Designing a minibinder against a DUF3168 domain-containing protein

The target is a DUF3168 domain-containing protein from Betaproteobacteria.

Target sequence: MAASVFELIMARVHAVLLAGSTAAGTHVFRGRDDAFGDDELDAINVRRADSGGDVLTSNGERHQLAFTLTCMAAGDDWETAVDALHMQAHALLLADAVIAAKGKGLRLLSTDLQNDSADRVRGRLTARYQIQILVRPGDFSVAT

Starting binder: SYLEEELAEGPQDFALAWLFLDEAKREGIPPSSLSPRAAEQLRAIVRSPDRREGRKFIKRRAREYLRAS

Backbone model:
Amino acid sequence: MAASVFELIMARVHAVLLAGSTAAGTHVFRGRDDAFGDDELDAINVRRADSGGDVLTSNGERHQLAFTLTCMAAGDDWETAVDALHMQAHALLLADAVIAAKGKGLRLLSTDLQNDSADRVRGRLTARYQIQILVRPGDFSVAT
Amino acid sequence: SYLEEELAEGPQDFALAWLFLDEAKREGIPPSSLSPRAAEQLRAIVRSPDRREGRKFIKRRAREYLRAS
């Protein structure tokens, strides 16, 4: 069964971050729900953030794909570490020609910092992205 | 699969190679079934001098795949 253009972009985002070699090394995951051990950090978790469907315009179909990168690190300086990790991931995504060919206007919408423990020795930066996908009405299957 | 076709037809692309290798593992696609161009792209990735950690990981996976018959 053919994957949608949404899924193809999500798969590509995951693969680009792995191949690009960030501070997360090989700890780049797609939709990981399990807790992360300290030996898995630094890490990036990629998740589709579909929040309720596509935006339609009167002149055609414009679809929005939202996703998050959750950058995670441990240590007293985890805020600095996740910022650096996010900068690395951001540059890789904006430079990738395949993502740019499949969608338009990839942009960072927001970031959120959160520590994971009361003693502030682990934390995360969640970056929310959006990319526009323009398709002919009724034809956003990615059989091509 | 479309990933094999993209691998065969496009430039060297480590992210695409990783996606193909993941599919091949899930679907049990043997290396002997690959088109000559797709197989050559994977061999070129194995021979790449790129030292980035994620790319070295992908090269190792490609090498292991090509050696398994």
């Amino acid at each position: 069964m053919a994957a949608s253009v949404f899924e193809l972009i999500m798969a590509r985002v995951h693969a680009v971050l792995l191949a690009g070699s960030t501070a997360a090394g090989t700890h780049v995951f797609r939709g990981r729900d399990d807790a992360f051990g300290d030996d898995e950090l630094d890490a990036i978790n990629v998740r589709r953030a579909d929040s309720g469907g596509d935006v339609l315009t009167s002149n055609g179909e414009r679809h929005q794909l939202a996703f998050t990168l959750t950058c995670m690190a441990a240590g007293d300086d985890w805020e600095t570490a996740v910022d650096a990790l996010h900068m690395q991931a951001h540059a890789l995504l904006l430079a990738d020609a395949v993502i740019a060919a499949k969608g338009k206007g990839l942009r960072l919408l927001s970031t959120d910092l959160q520590n994971d423990s009361a003693d502030r020795v682990r934390g995360r930066l969640t970056a929310r992205y959006q990319i526009q996908i323009l398709v002919r009405p009724g034809d956003f299957s990615v059989a091509t | 699969s479309y990933l094999e076709e993209e691998l065969a037809e496009g430039p060297q692309d480590f992210a695409l190679a990783w996606l193909f290798l993941d599919e091949a593992k899930r679907e049990g696609i043997p290396p002997s079934s690959l088109s000559p161009r797709a197989a050559e792209q994977l061999r070129a990735i194995v021979r790449s001098p790129d030292r980035r950690e994620g790319r070295k990981f992908i090269k190792r996976r490609a090498r292991e795949y090509l050696r398994a018959s």

Nothing here is measured in the laboratory; every structure and every effect on binding is a computed prediction.

1. In the starting binder, our first baseline, A15 rests on target A15 and V16, L16 grazes target R12, and R55 lies against target A19 and hydrogen-bonds to its backbone. Where does A15V/L16F/R55K belong: stronger binder, weaker binder, or no change? Much weaker, by prediction, and the model cannot place it reliably on the target. Valine may crowd a close fit, or lysine may miss the hydrogen bond, but the three mutations cannot be judged separately.

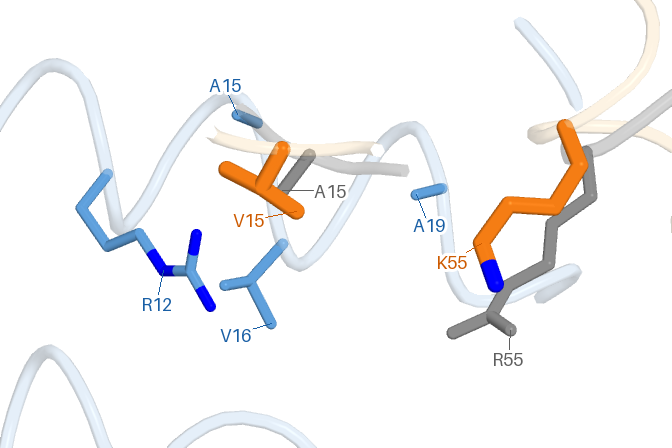
A15V and R55K beside target R12, A15, V16 and A19, with old side chains in gray, new ones in orange and target residues in blue. Throughout, dashed lines are the polar contacts of just the one model drawn; the description keeps to bonds found in a majority of the models.

2. Binder Y2, in helix 1, leans on target L8. Does Y2I strengthen binding? No, predicted binding stays about the same, and we keep the baseline. The isoleucine makes no lasting contact with the target, which suggests that the tyrosine's contact with L8 is worth little.

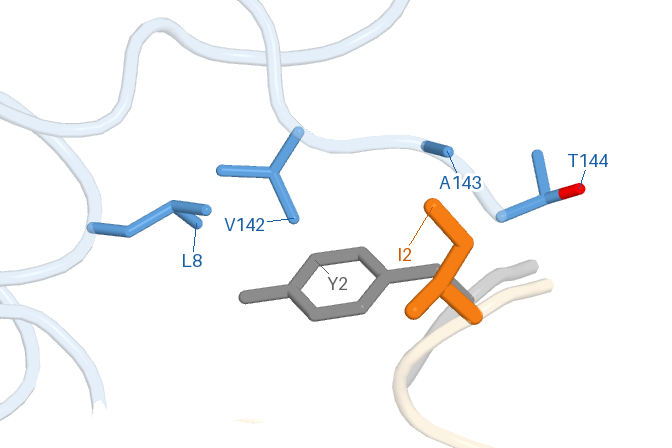
Y2I with target L8, V142, A143 and T144.

3. Besides the contact of Y2 with target L8, the binder has a salt bridge from its loop residue D13 to target R12. Is Y2H/D13H a stronger binder than the baseline? No, it is predicted to be far weaker, with no dependable bound arrangement. Histidine cannot offer arginine a negative charge, so the salt bridge is a reasonable suspect, though Y2H may contribute.

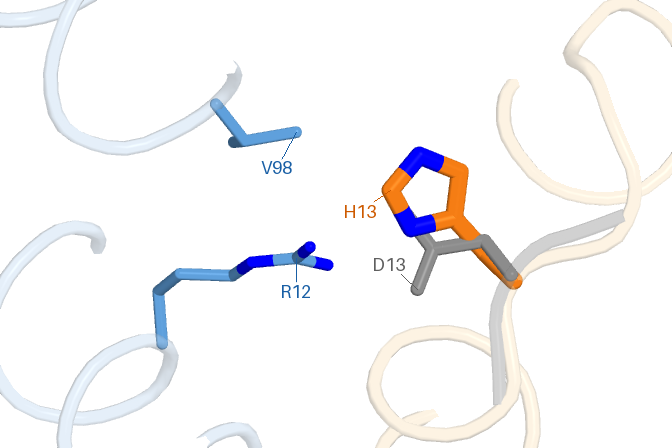
D13H, overlaid on the baseline's pose, with target R12 and V98.

4. Binder A15, in helix 2, sets its methyl group against target A15 and V16. Does A15F make a stronger binder, a weaker one, or no difference? A much weaker one, the model predicts, and no convincing complex emerges. With only one mutation, we can be more specific: the two helices probably approach too closely here to admit a phenyl ring.

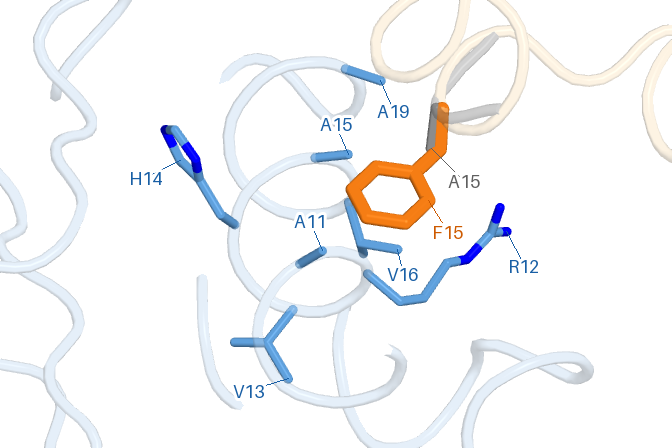
A15F, overlaid on the baseline's pose, with target A11 through V16 and A19.

5. Binder L16 brushes target R12, while in helix 4 the backbone of E53 hydrogen-bonds to target S21 and R55 holds the backbone of target A19. Does L16M/E53V/R55E strengthen binding? No, modelled binding gets far weaker, and the binder's placement becomes uncertain. Glutamate's side chain cannot donate the hydrogen bond that arginine does, a plausible cause that this design does not isolate.

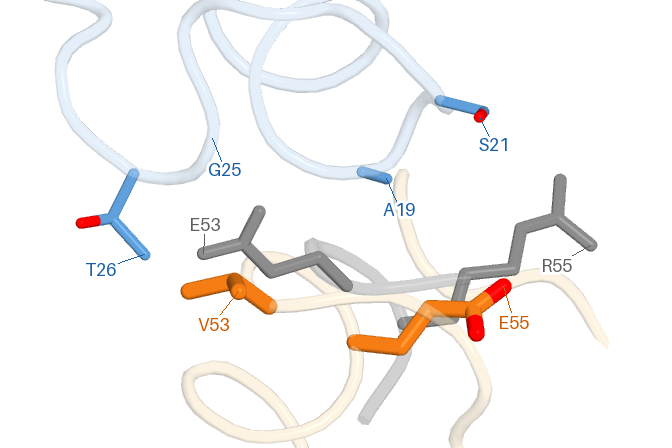
E53V and R55E with target A19, S21, G25 and T26.

6. In binder helix 2, F14 only skims target A19, whereas L19 sits against target A11 and A15. Is F14T/L19F a stronger binder than the baseline? No, it is computed to be much weaker, without a trustworthy pose. A rigid ring may fit those alanines less well than leucine, or threonine, a poor helix former, may unsettle the binder itself.

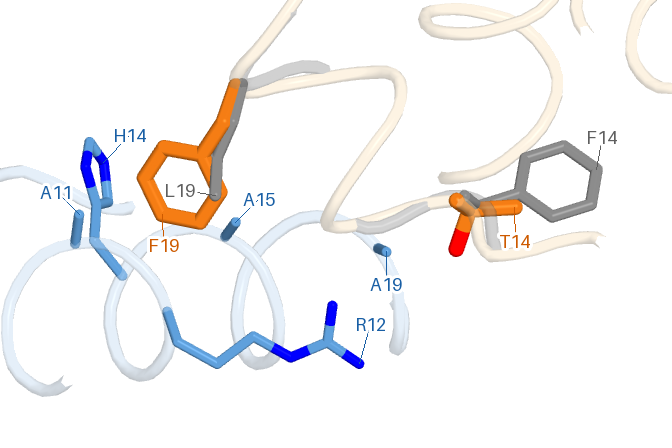
L19F and F14T, overlaid on the baseline's pose, with target A11, R12, H14, A15 and A19.

7. Binder F57, in helix 4, lies across target L18 and T26. Which bin takes F57Y: stronger, weaker, or no change? Essentially no change is predicted, so the baseline stays. Tyrosine touches the same two residues, and its added hydroxyl apparently neither finds a useful partner nor gets in the way.

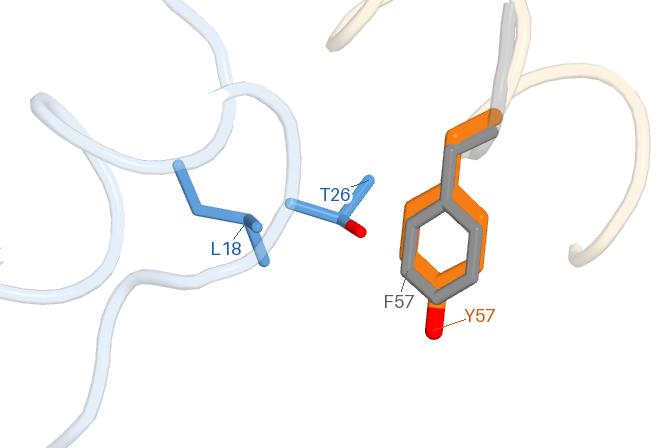
F57Y with target L18 and T26.

8. Binder E6, in helix 1, just reaches target K102. Does E6R strengthen binding? No, predicted binding falls sharply, and the model no longer settles on a complex. The mutation turns a negative charge positive near a lysine, so repulsion probably replaces attraction. Charges act over a distance, and a faint contact can still matter.

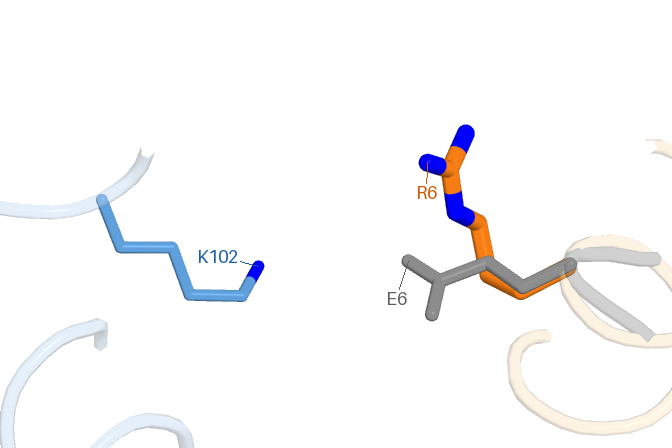
E6R, overlaid on the baseline's pose, with target K102.

9. Binder A15 and L19 together cover target A11, A15 and V16, and binder G54, in helix 4, grazes target L18, A19 and S21. Is A15F/L19F/G54D a stronger binder than the baseline? No, it is predicted to be far weaker and has no reliable placement. All three mutations add bulk, but A15F alone is already enough for a large loss, so we learn little about the other two.

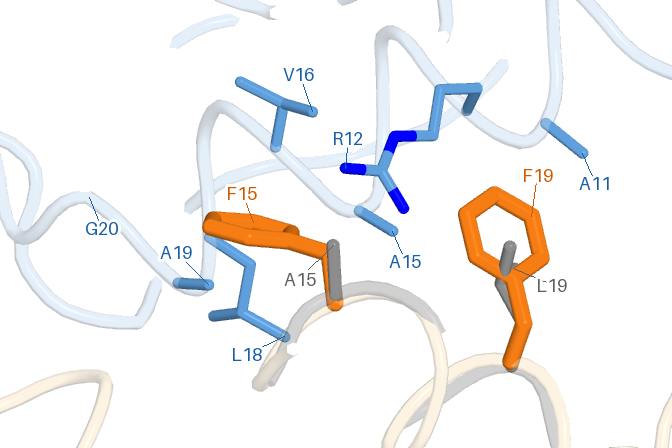
L19F and A15F, overlaid on the baseline's pose, with target A11, R12, A15, V16, L18, A19 and G20.

10. Binder Y2 meets target L8, D13 pairs with target R12, and L19 covers target A11 and A15. How would you sort Y2K/D13G/L19Y: stronger, weaker, or unchanged? Much weaker in the prediction, with the bound arrangement left unresolved. Removing the acid at 13 and putting a ring at 19 both echo earlier losses, but again neither is tested alone.

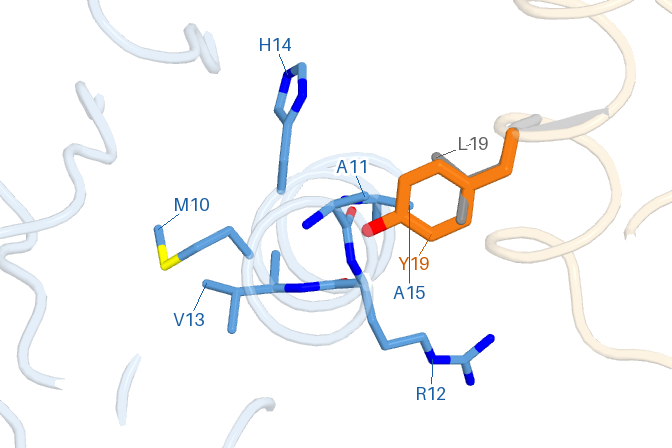
L19Y, overlaid on the baseline's pose, with target M10 through A15.

11. Binder L19 lies on target A11 and A15, while the binder's loop residue R52 and the backbone of E53 both engage target S21. Does L19I/R52N/E53P strengthen binding? Yes, predicted binding is stronger, and this design becomes the baseline. I19 touches target R12 as well as both alanines, N52 hydrogen-bonds to the backbone of target G20, and P53 brushes target G25 and T26. Elsewhere, binder Y2 picks up target V142 and binder I58 picks up target L18. Isoleucine may match the surface better, and proline may steady the start of helix 4, but the credit belongs to the set.

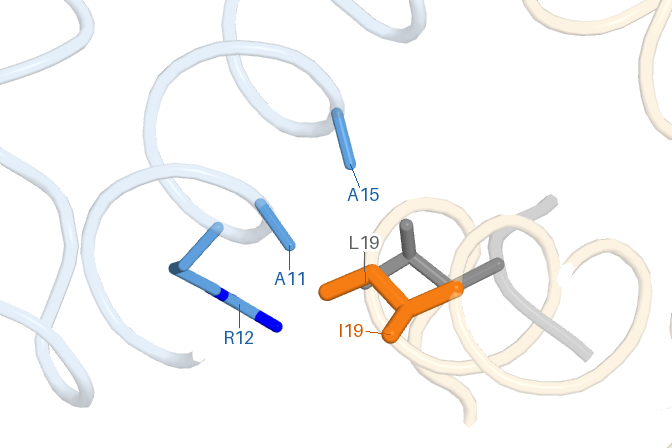
L19I with target A11, R12 and A15.

12. Binder F57 still spans target L18 and T26. Is F57A a stronger binder than the baseline? Yes, it is predicted to be stronger, and we carry it forward. The alanine keeps only a glancing contact with T26, so the contacts do not explain the gain. Perhaps alanine stabilizes helix 4, or lets it settle in a way that neither phenylalanine nor tyrosine allows.

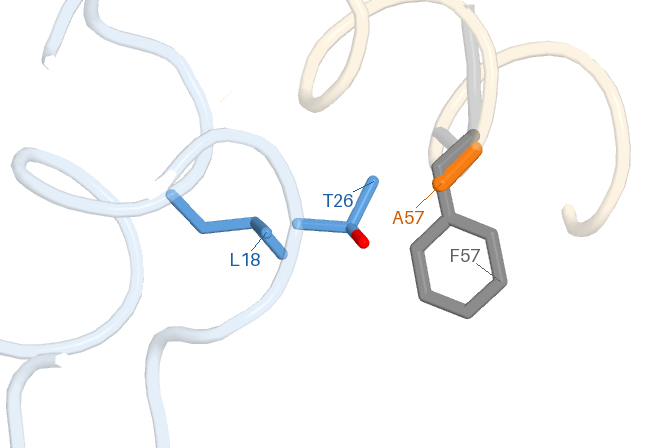
F57A with target L18 and T26.

13. Return to binder A15, nestled against target A15 and V16. Is A15G stronger, weaker, or no different? Far weaker, according to the model, which finds no dependable pose. Glycine removes the packing methyl group and tends to loosen a helix. Taken with A15F, this suggests a space that needs filling but has room for very little.

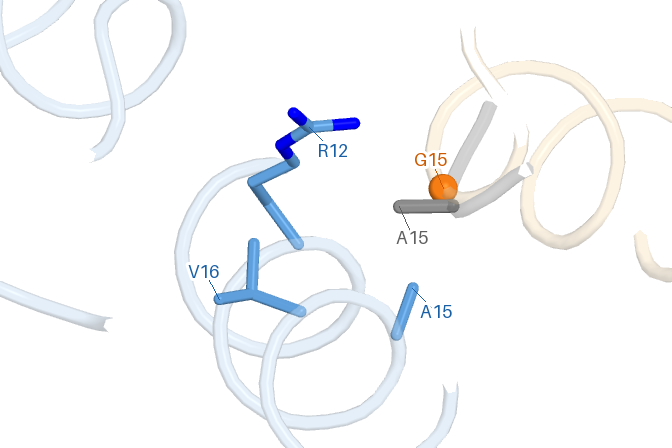
A15G with target R12, A15 and V16.

14. Binder I19 contacts target A11, R12 and A15, and binder G54 now skims target L18, G25 and T26. Does I19A/G54D strengthen binding? No, computed binding gets much weaker, and the complex is poorly defined. Alanine may be too short to replace isoleucine's packing, or aspartate may push a charge into a tight space. Either could account for the loss.

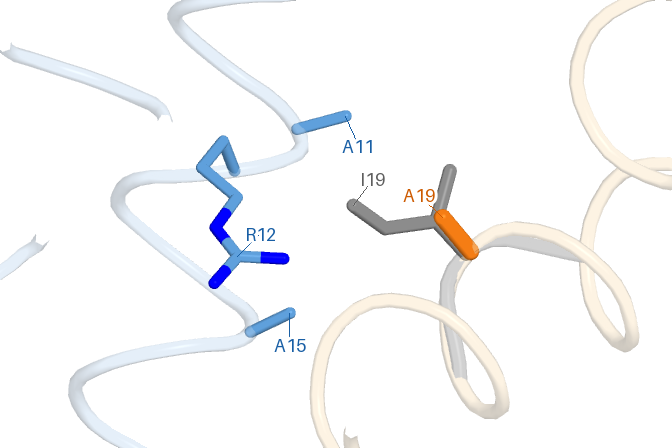
I19A, overlaid on the baseline's pose, with target A11, R12 and A15.

15. Binder I58, in helix 4, presses on target L18 and A19. Is I58V a stronger binder than the baseline? No, it is predicted to be weaker, so isoleucine stays. Valine, one carbon smaller, makes no consistent target contact, and binder R55 also loses its hydrogen bond to the backbone of target A19. The hydrophobic contact probably helps hold that polar neighbor in position.

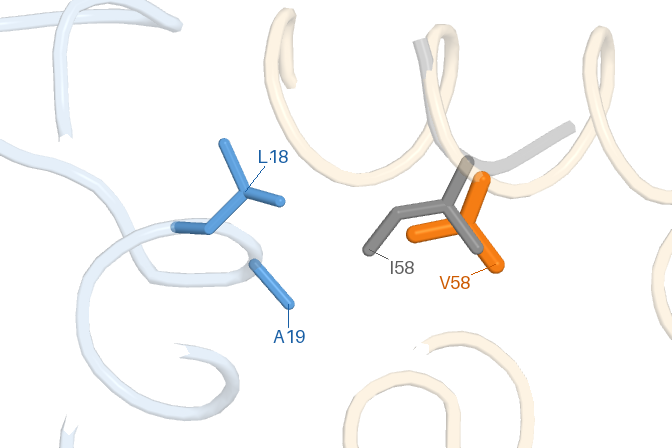
I58V with target L18 and A19.

16. From its loop, binder N52 hydrogen-bonds to the backbone of target G20. Where does N52Y fall: stronger, weaker, or no change? Predicted binding is about the same, and the baseline stands. Tyrosine gives up the hydrogen bond and rests on target S21, apparently trading one contact for another of similar value.

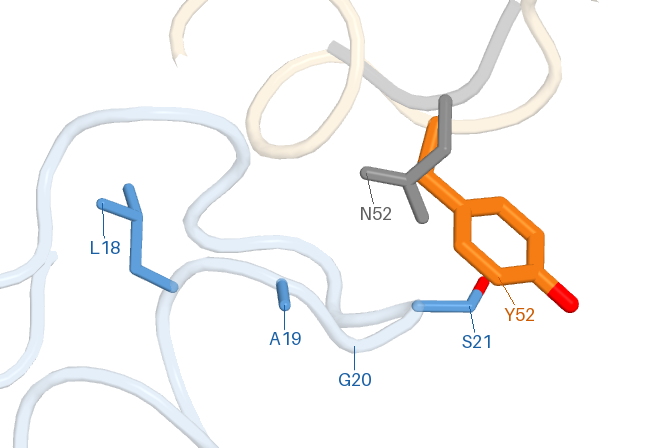
N52Y with target L18, A19, G20 and S21.

17. In the current baseline, binder Y2 hydrogen-bonds to target K102, and N52 to the backbone of target G20. Does Y2Q/N52R strengthen binding? Yes, the model predicts stronger binding, and both mutations enter the baseline. Q2 has no persistent target contact, and R52, the starting residue restored, lies against target S21 again. With both hydrogen bonds gone, the contacts offer no clear explanation, and neither mutation can claim the gain alone.

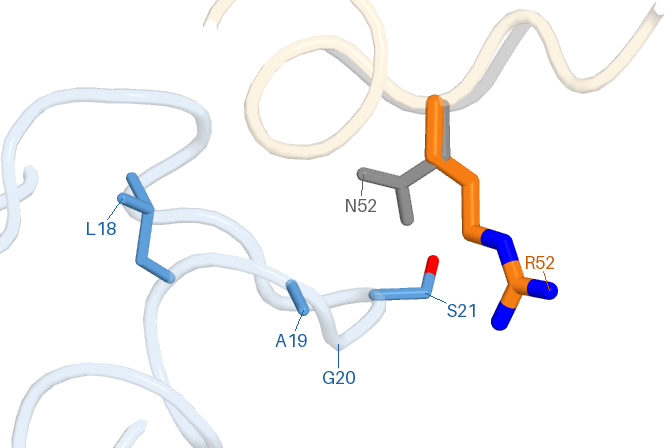
N52R with target L18, A19, G20 and S21.

18. Binder A15 sits on target A15 and V16, its helix 2 neighbor W18 covers target A15 and L18, and E40, in helix 3, has no regular contact with the target. Is A15F/W18R/E40A a stronger binder than the baseline? No, it is expected to be far weaker and cannot be placed with confidence. Swapping tryptophan for a charged residue on a hydrophobic patch is probably costly, but A15F could explain the result by itself.

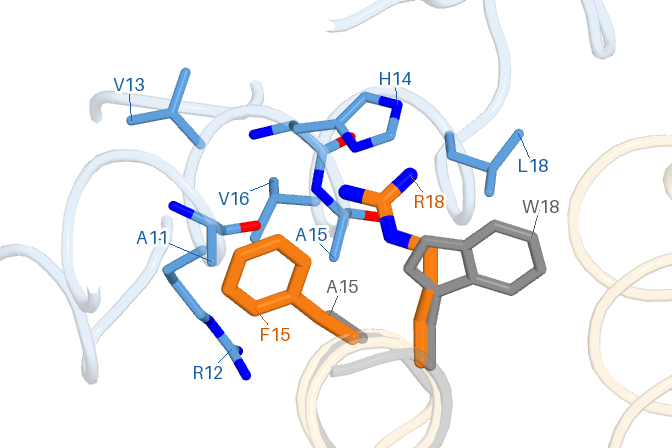
A15F and W18R, overlaid on the baseline's pose, with target A11 through V16 and L18.

The best overall is design 17, which differs from the start by Y2Q/L19I/E53P/F57A and is predicted to bind far more strongly, with a confidently modelled interface.

Final binder: SQLEEELAEGPQDFALAWIFLDEAKREGIPPSSLSPRAAEQLRAIVRSPDRRPGRKAIKRRAREYLRAS

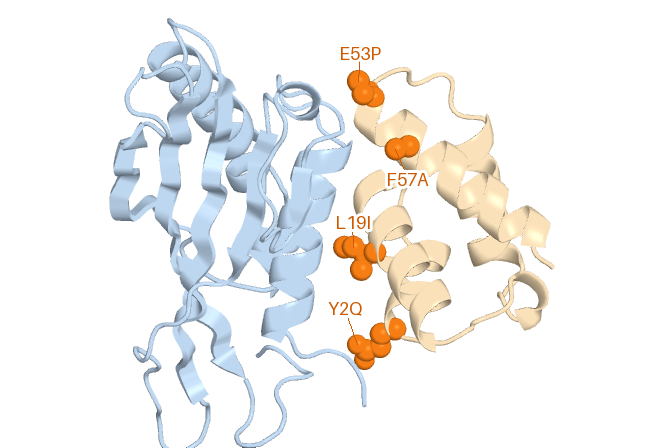
The whole final complex, with the target in pale blue, the binder in pale orange and the side chains that differ from the start as orange spheres.

What, then, does this target want from a binder? The predictions favor a close hydrophobic fit along the target helix from A11 to A19. At binder position 15 they favor alanine, with both glycine and phenylalanine costly, and at 58 they prefer isoleucine to valine against target L18 and A19. Binder I19 and W18 complete this surface, although neither is varied alone.

Around that core, the predictions favor acidic side chains facing the target's positive charges: in the final model, binder E6 forms a salt bridge with target K102, and binder D13 with target R12. Binder R55 donates a hydrogen bond to the backbone of target A19, while R52 and P53 meet the target loop at S21 and G25. Binder positions 2 and 52 accept several kinds of side chain, and 57 does better with alanine than with a ring.

The predictions argue against a positive charge at binder position 6, a change of size at 15 and a shorter side chain at 58. With less certainty, because the mutations come in groups, they also disfavor a ring or alanine at 19, aspartate at 54, and the loss of binder D13 or R55.